A binder for the DUF2969 domain-containing protein from Lactococcus faces a mixed chemical problem. The site spans strand and helix, with hydrophobic side chains lying among acidic ones and beside exposed backbone. Covering the hydrophobic groups releases water, but any polar group buried along with them gives up its own hydrogen bonds to solvent.

The target sequence is: MSKKKDTELEIIDTADGAVIKSGKKTIAEIKEKSGNFVIVFSGKEIATVTSFEAALEEAIMAYNLSI

The starting binder, a 94-residue miniprotein, is: SNLNGRPEFFRVRVSRGKKGAIYLYIWLIDENGNEMLFSIIRLDAKSKITLDEIARKAKEKARKIMKKYGLEGLKLPMILIDENGKVLKVEWVN

The two are predicted to dock like this:
Amino acid sequence: MSKKKDTELEIIDTADGAVIKSGKKTIAEIKEKSGNFVIVFSGKEIATVTSFEAALEEAIMAYNLSI
Amino acid sequence: SNLNGRPEFFRVRVSRGKKGAIYLYIWLIDENGNEMLFSIIRLDAKSKITLDEIARKAKEKARKIMKKYGLEGLKLPMILIDENGKVLKVEWVN
């Protein structure tokens, strides 16, 4: 069974940011708050950054460390 | 990290999100076939963004990845694919 196709990440836009899924599982959320972006990974706030691009980088880094 | 050999190429999956944004998923693949997702970037895709512009943005990010990870001495192909894996374009990154 190929795990790589089943575990590829998908980004879903939301009203205030994005949700990142691995398959059906939500692994991270990015939420805009007061001009900043808060990253929630596995239910915990892990960072607040000043751009969406930086938030994606934080989320991807956390994901790679977790797998 | 999952990489354990000499990097061989980038793979970039081009995906369109619900609100029309374009997401680029940027992978690096090594000589042993191991792969690591290094970045996902969002392009604010107005209706006129072309494949050439998408490739340029992906290439710019791939260069930053190479610089950040000490790979500036390499020339690596970058293969852009659609969501079905169809090759859209091949670029060189140095």

All structures and changes in binding described here come from computation, not from measurement. Each trial makes one mutation in the working design, the best binder up to that point.

## Trial 1: Arg42 to Met

Consider Arg42 to Met, which is predicted to worsen binding. Arg42, on the binder's third strand, rests against Phe52 of the target. With methionine there, the complex has no reliable modelled arrangement. Methionine is also long and flexible, so the missing property may be arginine's positive charge, which suits an acidic site. Arg42 stays.

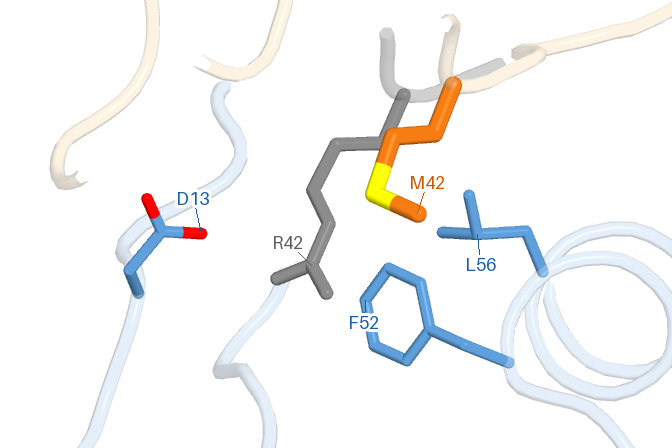
Arg42 to Met, with the old side chain in gray, the new one in orange and target residues Asp13, Phe52 and Leu56 in blue. Only one of the repeated predictions is pictured each time, with dashes for its possible hydrogen bonds; the text follows the consensus of the predictions, so the two can differ.

## Trial 2: Tyr25 to Phe

Under Tyr25 to Phe, the computed affinity of this binder moves sharply upward. Tyr25, on the second strand, lies across target Leu9, Glu10 and Ile11 and hydrogen bonds to the backbone of Ile11. Phenylalanine covers the same residues without that bond. Binder Leu37 also loses contact with target Leu9, and binder Ile40 with target Ile11.

These losses do not explain a gain. One possibility is that stripping water from the tyrosine hydroxyl costs more than its hydrogen bond repays. Phe25 enters the working design.

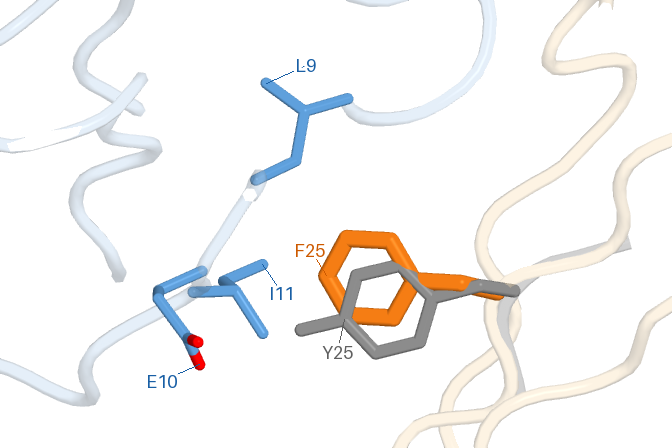
Tyr25 to Phe, beside target Leu9, Glu10 and Ile11.

## Trial 3: Gly17 to Ser

The Gly17 to Ser mutant is expected to bind the target much as the working design does. Gly17, on the first strand, only grazes target Asp13. Serine hydrogen bonds to that aspartate, but the backbone of binder Lys18 stops doing so. The exchange appears to be roughly even, and serine is not adopted.

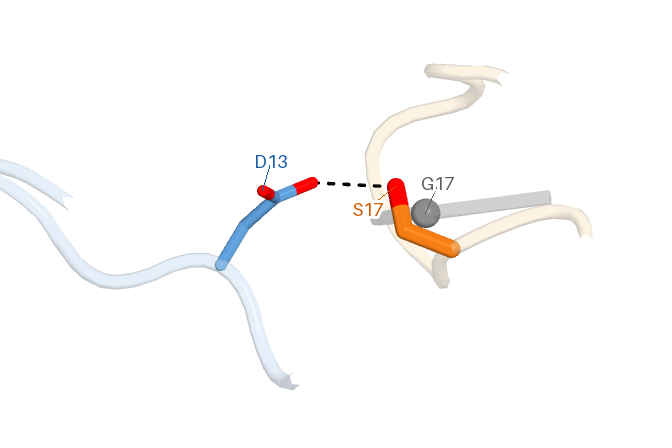
Gly17 to Ser, with target Asp13.

## Trial 4: Glu35 to Leu

Under Glu35 to Leu, predicted affinity for the target goes down steeply. Glu35, on the third strand, lies against target Lys5, whereas leucine meets target Ile67 and the binder shifts. New contacts form, including a salt bridge from binder Arg13 to target Glu10. However, binder Met36 and Leu37 both let go of target Asn64, and Leu37 also leaves target Ile60. The new contacts seem a poor substitute for this hold on the target's helix. Glu35 is retained.

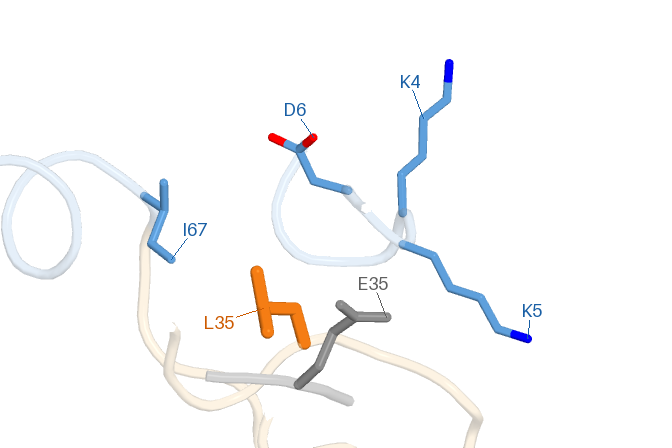
Glu35 to Leu, with target Lys4, Lys5, Asp6 and Ile67.

## Trial 5: Phe9 to Met

After Phe9 to Met, the modelled binder holds on to the target about as tightly as the working design does. Neither side chain at this first-strand position makes a lasting contact with the target, which probably accounts for the tolerance. The backbone hydrogen bond from binder Lys18 to target Asp13 disappears at no evident cost. The working design is unchanged.

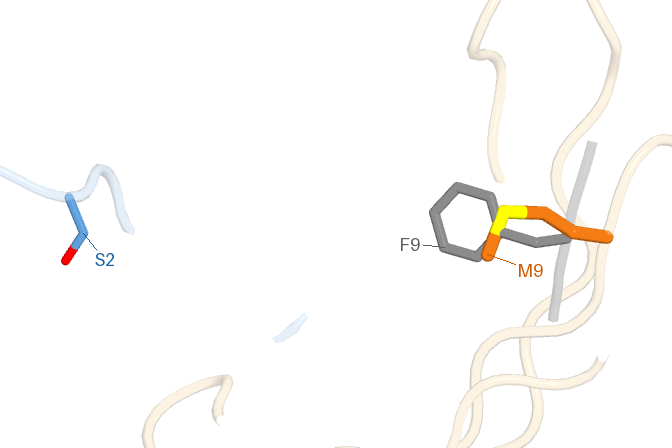
Phe9 to Met, with target Ser2.

## Trial 6: Glu35 to Asp

Consider Glu35 to Asp, which is predicted to worsen binding severely. Glutamate reaches target Lys5, but the aspartate variant cannot be placed on the target with confidence. Aspartate keeps the charge and is one methylene shorter, so charge alone is not enough. Taken with the leucine result, this suggests a need for both an acidic group and sufficient reach. Glu35 stays.

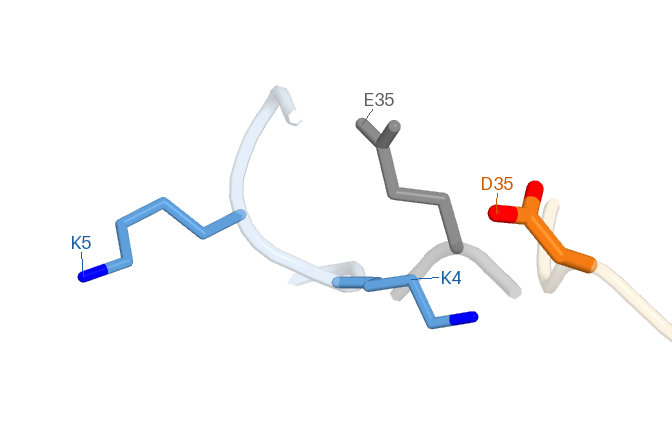
Glu35 to Asp, with target Lys4 and Lys5.

## Trial 7: Arg13 to Phe

Under Arg13 to Phe, the binder's computed affinity moves far downward. Arg13, on the first strand, donates a hydrogen bond to the backbone of target Leu9. Phenylalanine has no side-chain donor and only brushes that residue. Binder Trp27 gains contact with target Leu9, and binder Ser1 bonds to the backbone of target Ile67, without making up the loss. The target's exposed backbone seems to need a polar partner here, and Arg13 is kept.

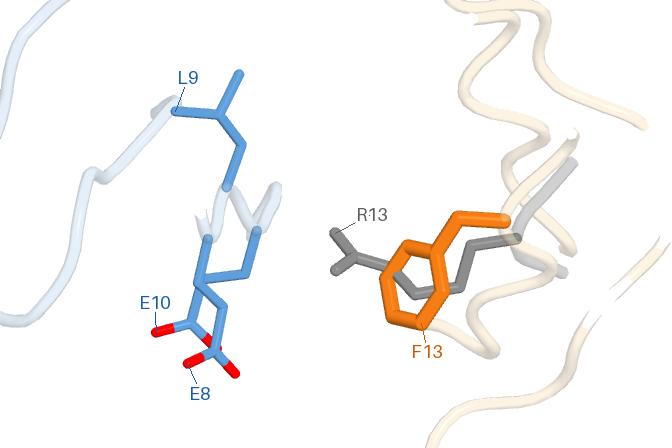
Arg13 to Phe, alongside target Glu8, Leu9 and Glu10.

## Trial 8: Phe25 to Asn

The Phe25 to Asn mutant is expected to bind less avidly than the working design. In place of a ring spread over target Leu9, Glu10 and Ile11, asparagine leans on target Glu8 and hydrogen bonds to it and to the Leu9 backbone. Binder Trp27 also bonds to Glu8, while binder Arg13 trades its bond to the Leu9 backbone for contact with Glu8 and a salt bridge to Glu10. These polar interactions compete with water and are probably worth less than the ring's packing. Phe25 remains.

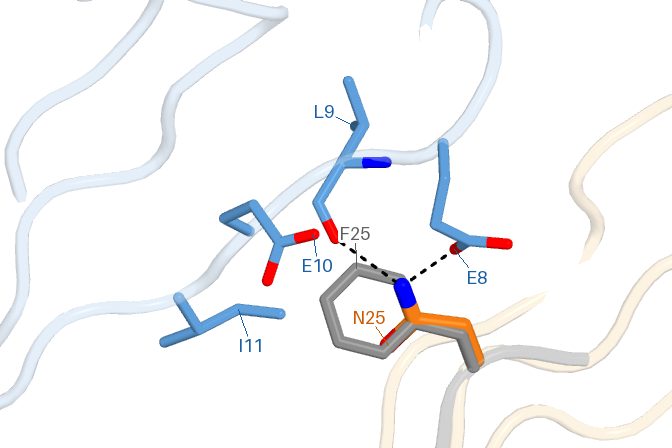
Phe25 to Asn, with target Glu8, Leu9, Glu10 and Ile11.

## Trial 9: Arg42 to Trp

After Arg42 to Trp, the binder is predicted to hold the target much more loosely than the working design does. Tryptophan still meets target Phe52, but the binder shifts, perhaps to accommodate the rigid ring. Touching Phe52 is evidently insufficient. As with methionine, the lost positive charge is a plausible cause, and arginine is retained.

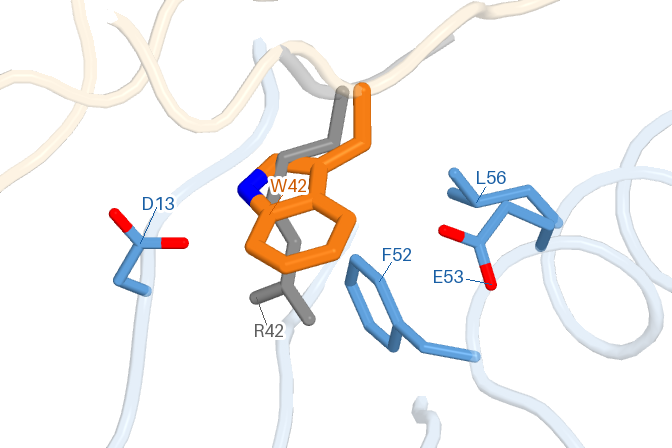
Arg42 to Trp, with target Asp13, Phe52, Glu53 and Leu56.

## Trial 10: Arg11 to Leu

Consider Arg11 to Leu, which tends to worsen modelled binding. Neither residue at this first-strand position touches the target consistently, so direct contacts do not explain the result. The binder nevertheless moves. Its Lys18, Glu35 and Phe38 settle against target Asp13, Ile67 and Leu9, respectively, while its Tyr23, Met36 and Leu37 lose their packing with target Phe52, Asn64 and Ile60. The cost may lie in this retreat from the helix. Arg11 stays.

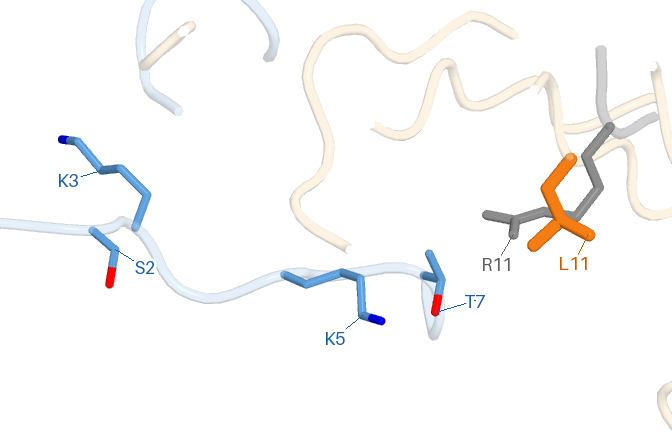
Arg11 to Leu, with target Ser2, Lys3, Lys5 and Thr7.

## Trial 11: Ile40 to Val

Under Ile40 to Val, the predicted affinity of this binder moves sharply downward. Ile40, on the third strand, fits against Leu56 and Ile60 of the target's helix. Valine keeps Ile60 and picks up target Ile11 but no longer reaches Leu56, and binder Tyr23 parts from target Phe52. Both side chains are hydrophobic and beta-branched, so the likely difference is the space filled by isoleucine's extra carbon. Ile40 is kept.

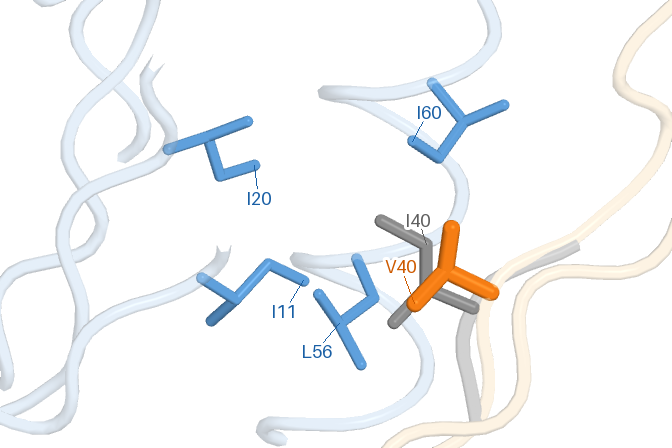
Ile40 to Val, among target Ile11, Ile20, Leu56 and Ile60.

## Trial 12: Trp27 to Asp

The Trp27 to Asp mutant is expected to bind about as avidly as the working design. Trp27, on the second strand, makes only glancing contact with target Lys5, and aspartate finds no regular partner. The binder shifts, bringing its Arg13 against target Glu8 and its Glu83 near that same negative charge. The large ring apparently contributes little to binding, but replacing it brings no advantage, so Trp27 remains.

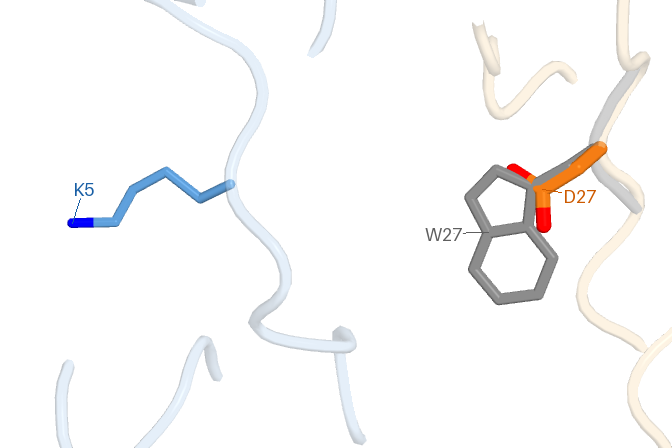
Trp27 to Asp, with target Lys5.

## Trial 13: Tyr23 to Gln

Under Tyr23 to Gln, computed affinity for the target goes down greatly. Tyr23, on the second strand, sits against target Ile11, Asp13 and Phe52 and hydrogen bonds to Asp13. The glutamine variant yields no dependable model of the complex. Glutamine can also donate a hydrogen bond, which suggests that the broad, rigid ring is what it cannot replace. Tyr23 stays.

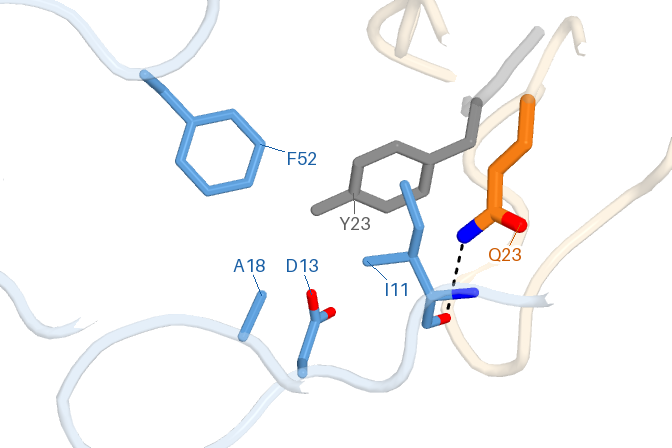
Tyr23 to Gln, with target Ile11, Asp13, Ala18 and Phe52.

## Trial 14: Leu37 to Val

After Leu37 to Val, the modelled binder holds on far more loosely than the working design does. Leu37, on the third strand, presses its side chain against target Ile60 while its backbone hydrogen bonds to target Asn64. With valine, the binder's placement becomes uncertain. Valine generally suits a strand, so its shorter reach toward the helix is the more likely fault. Leu37 is retained.

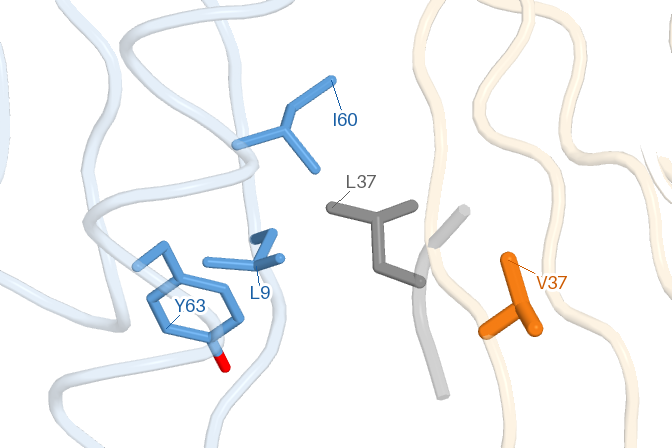
Leu37 to Val, with the variant laid onto the earlier design's pose beside target Leu9, Ile60 and Tyr63.

## Trial 15: Phe25 to Pro

Consider Phe25 to Pro, which is predicted to worsen binding greatly. Proline keeps contact with target Ile11 but gives up Leu9 and Glu10. Binder Arg11 forms a salt bridge with target Glu8, and binder Arg13 and Trp27 move against target Glu8 and Leu9, without compensating. Proline also lacks a backbone amide hydrogen and may distort the second strand, which could explain why it costs more than asparagine. Phe25 stays.

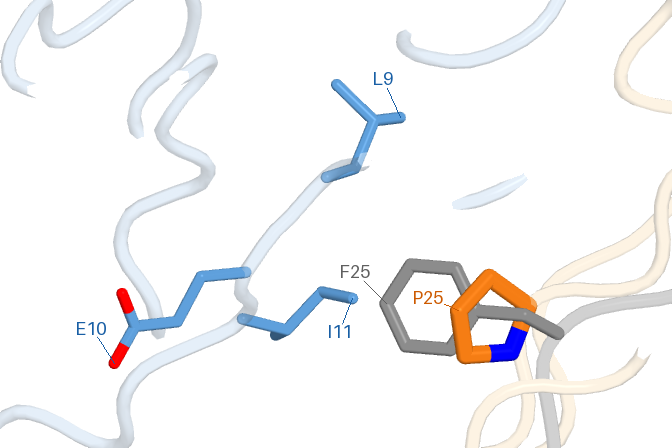
Phe25 to Pro, beside target Leu9, Glu10 and Ile11.

## Trial 16: Gly17 to Thr

Under Gly17 to Thr, the binder's predicted affinity moves upward. Where glycine scarcely meets target Asp13, threonine both hydrogen bonds to it and nestles against it. The backbone bond from binder Lys18 to Asp13 is lost, just as with serine. Since serine makes the same exchange without benefit, the gain plausibly comes from threonine's methyl group, through added packing or a stronger preference for strand geometry. Thr17 joins Phe25 in the working design.

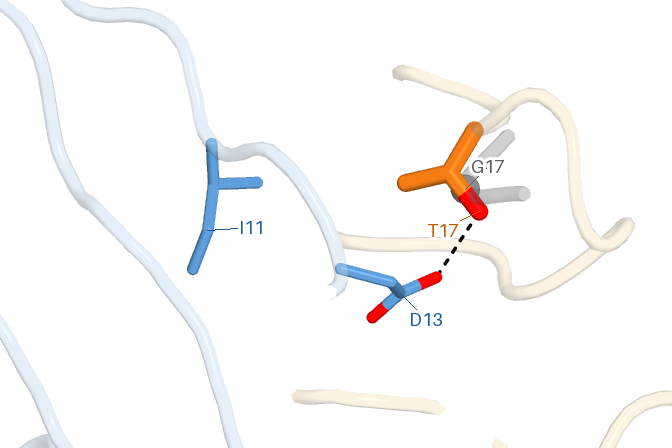
Gly17 to Thr, with target Ile11 and Asp13.

## Trial 17: Leu37 to Ser

The Leu37 to Ser mutant is expected to bind much less avidly than the working design. Leu37 now contacts target Tyr63 as well as Ile60, and keeps its backbone bond to target Asn64. No convincing bound arrangement emerges with serine. A small polar side chain presumably cannot cover this hydrophobic patch, even though the same backbone groups are available. Leu37 remains.

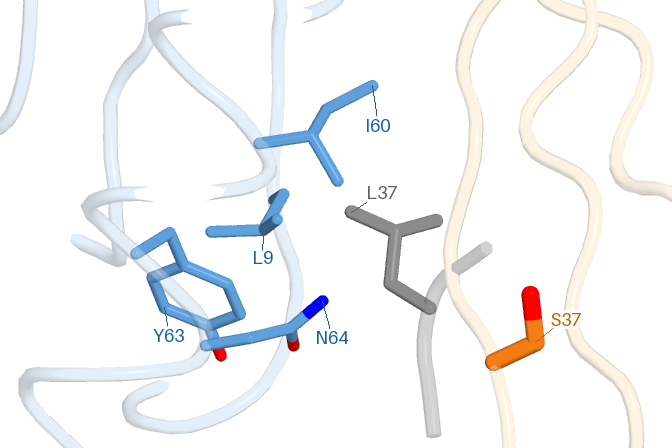
Leu37 to Ser, with target Leu9, Ile60, Tyr63 and Asn64.

## Trial 18: Leu37 to Val, with Thr17

Under Leu37 to Val, now made with Thr17 present, computed affinity again goes down steeply. Valine maintains none of leucine's contacts with target Ile60, Tyr63 and Asn64, and binder Ile40 separates from target Leu56. Binder Trp27 meets target Asp6, while binder Glu35 comes near that like charge. The backbone bond at position 37 thus appears to depend on a side chain long enough to seat the strand against the helix. Leu37 is kept.

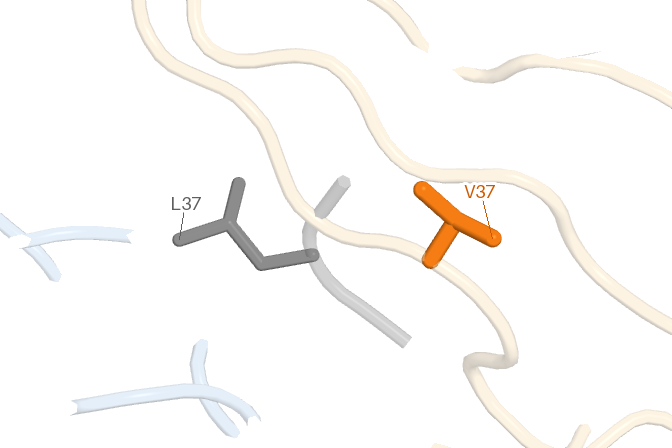
Leu37 to Val, with the previous binder laid onto the new pose.

## What the target asks of a binder

The best design in the series carries Tyr25 to Phe and Gly17 to Thr. Its interface is modelled with confidence, and it is predicted to bind far better than the starting binder.

Its sequence is: SNLNGRPEFFRVRVSRTKKGAIYLFIWLIDENGNEMLFSIIRLDAKSKITLDEIARKAKEKARKIMKKYGLEGLKLPMILIDENGKVLKVEWVN

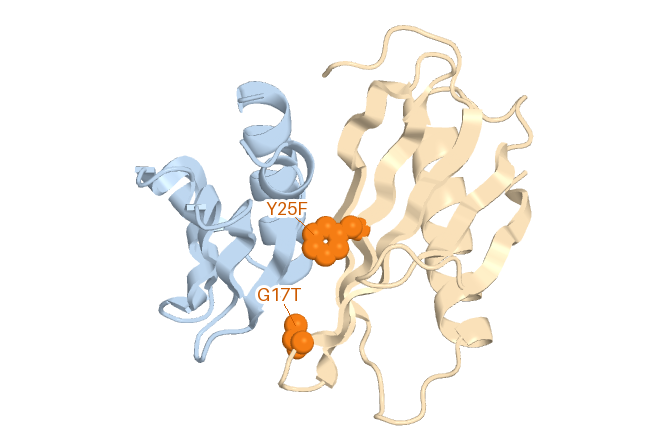
The whole final complex, with the target in pale blue, the binder in pale orange and the binder's Thr17 and Phe25 side chains as orange spheres.

Along the target's strand, the predictions favor a plain aromatic ring at binder position 25, covering Leu9, Glu10 and Ile11, and arginine at binder position 13, bonding to the Leu9 backbone. Around target Asp13, they favor side chains that combine polar bonding with packing. Binder Thr17 bonds to the aspartate and lies against it, Tyr23 bonds to it while covering target Ile11 and Phe52, and Arg42 forms a salt bridge with it while resting on Phe52.

On the target's helix, they favor aliphatic side chains with full reach: binder Leu37 against Ile60 and Tyr63, and binder Ile40 against Leu56 and Ile60. Binder Met36 and the Leu37 backbone hold target Asn64. Binder Glu35 and Arg11 are best preserved despite their limited direct contact, whereas positions 9 and 27 tolerate the replacements tried.

The predictions argue against shortening binder Leu37, Ile40 or Glu35, removing the rings at positions 23 and 25, and putting hydrophobic residues in place of the charged ones at positions 11, 13, 35 and 42. They also discourage adding hydrogen bonds at the expense of close packing.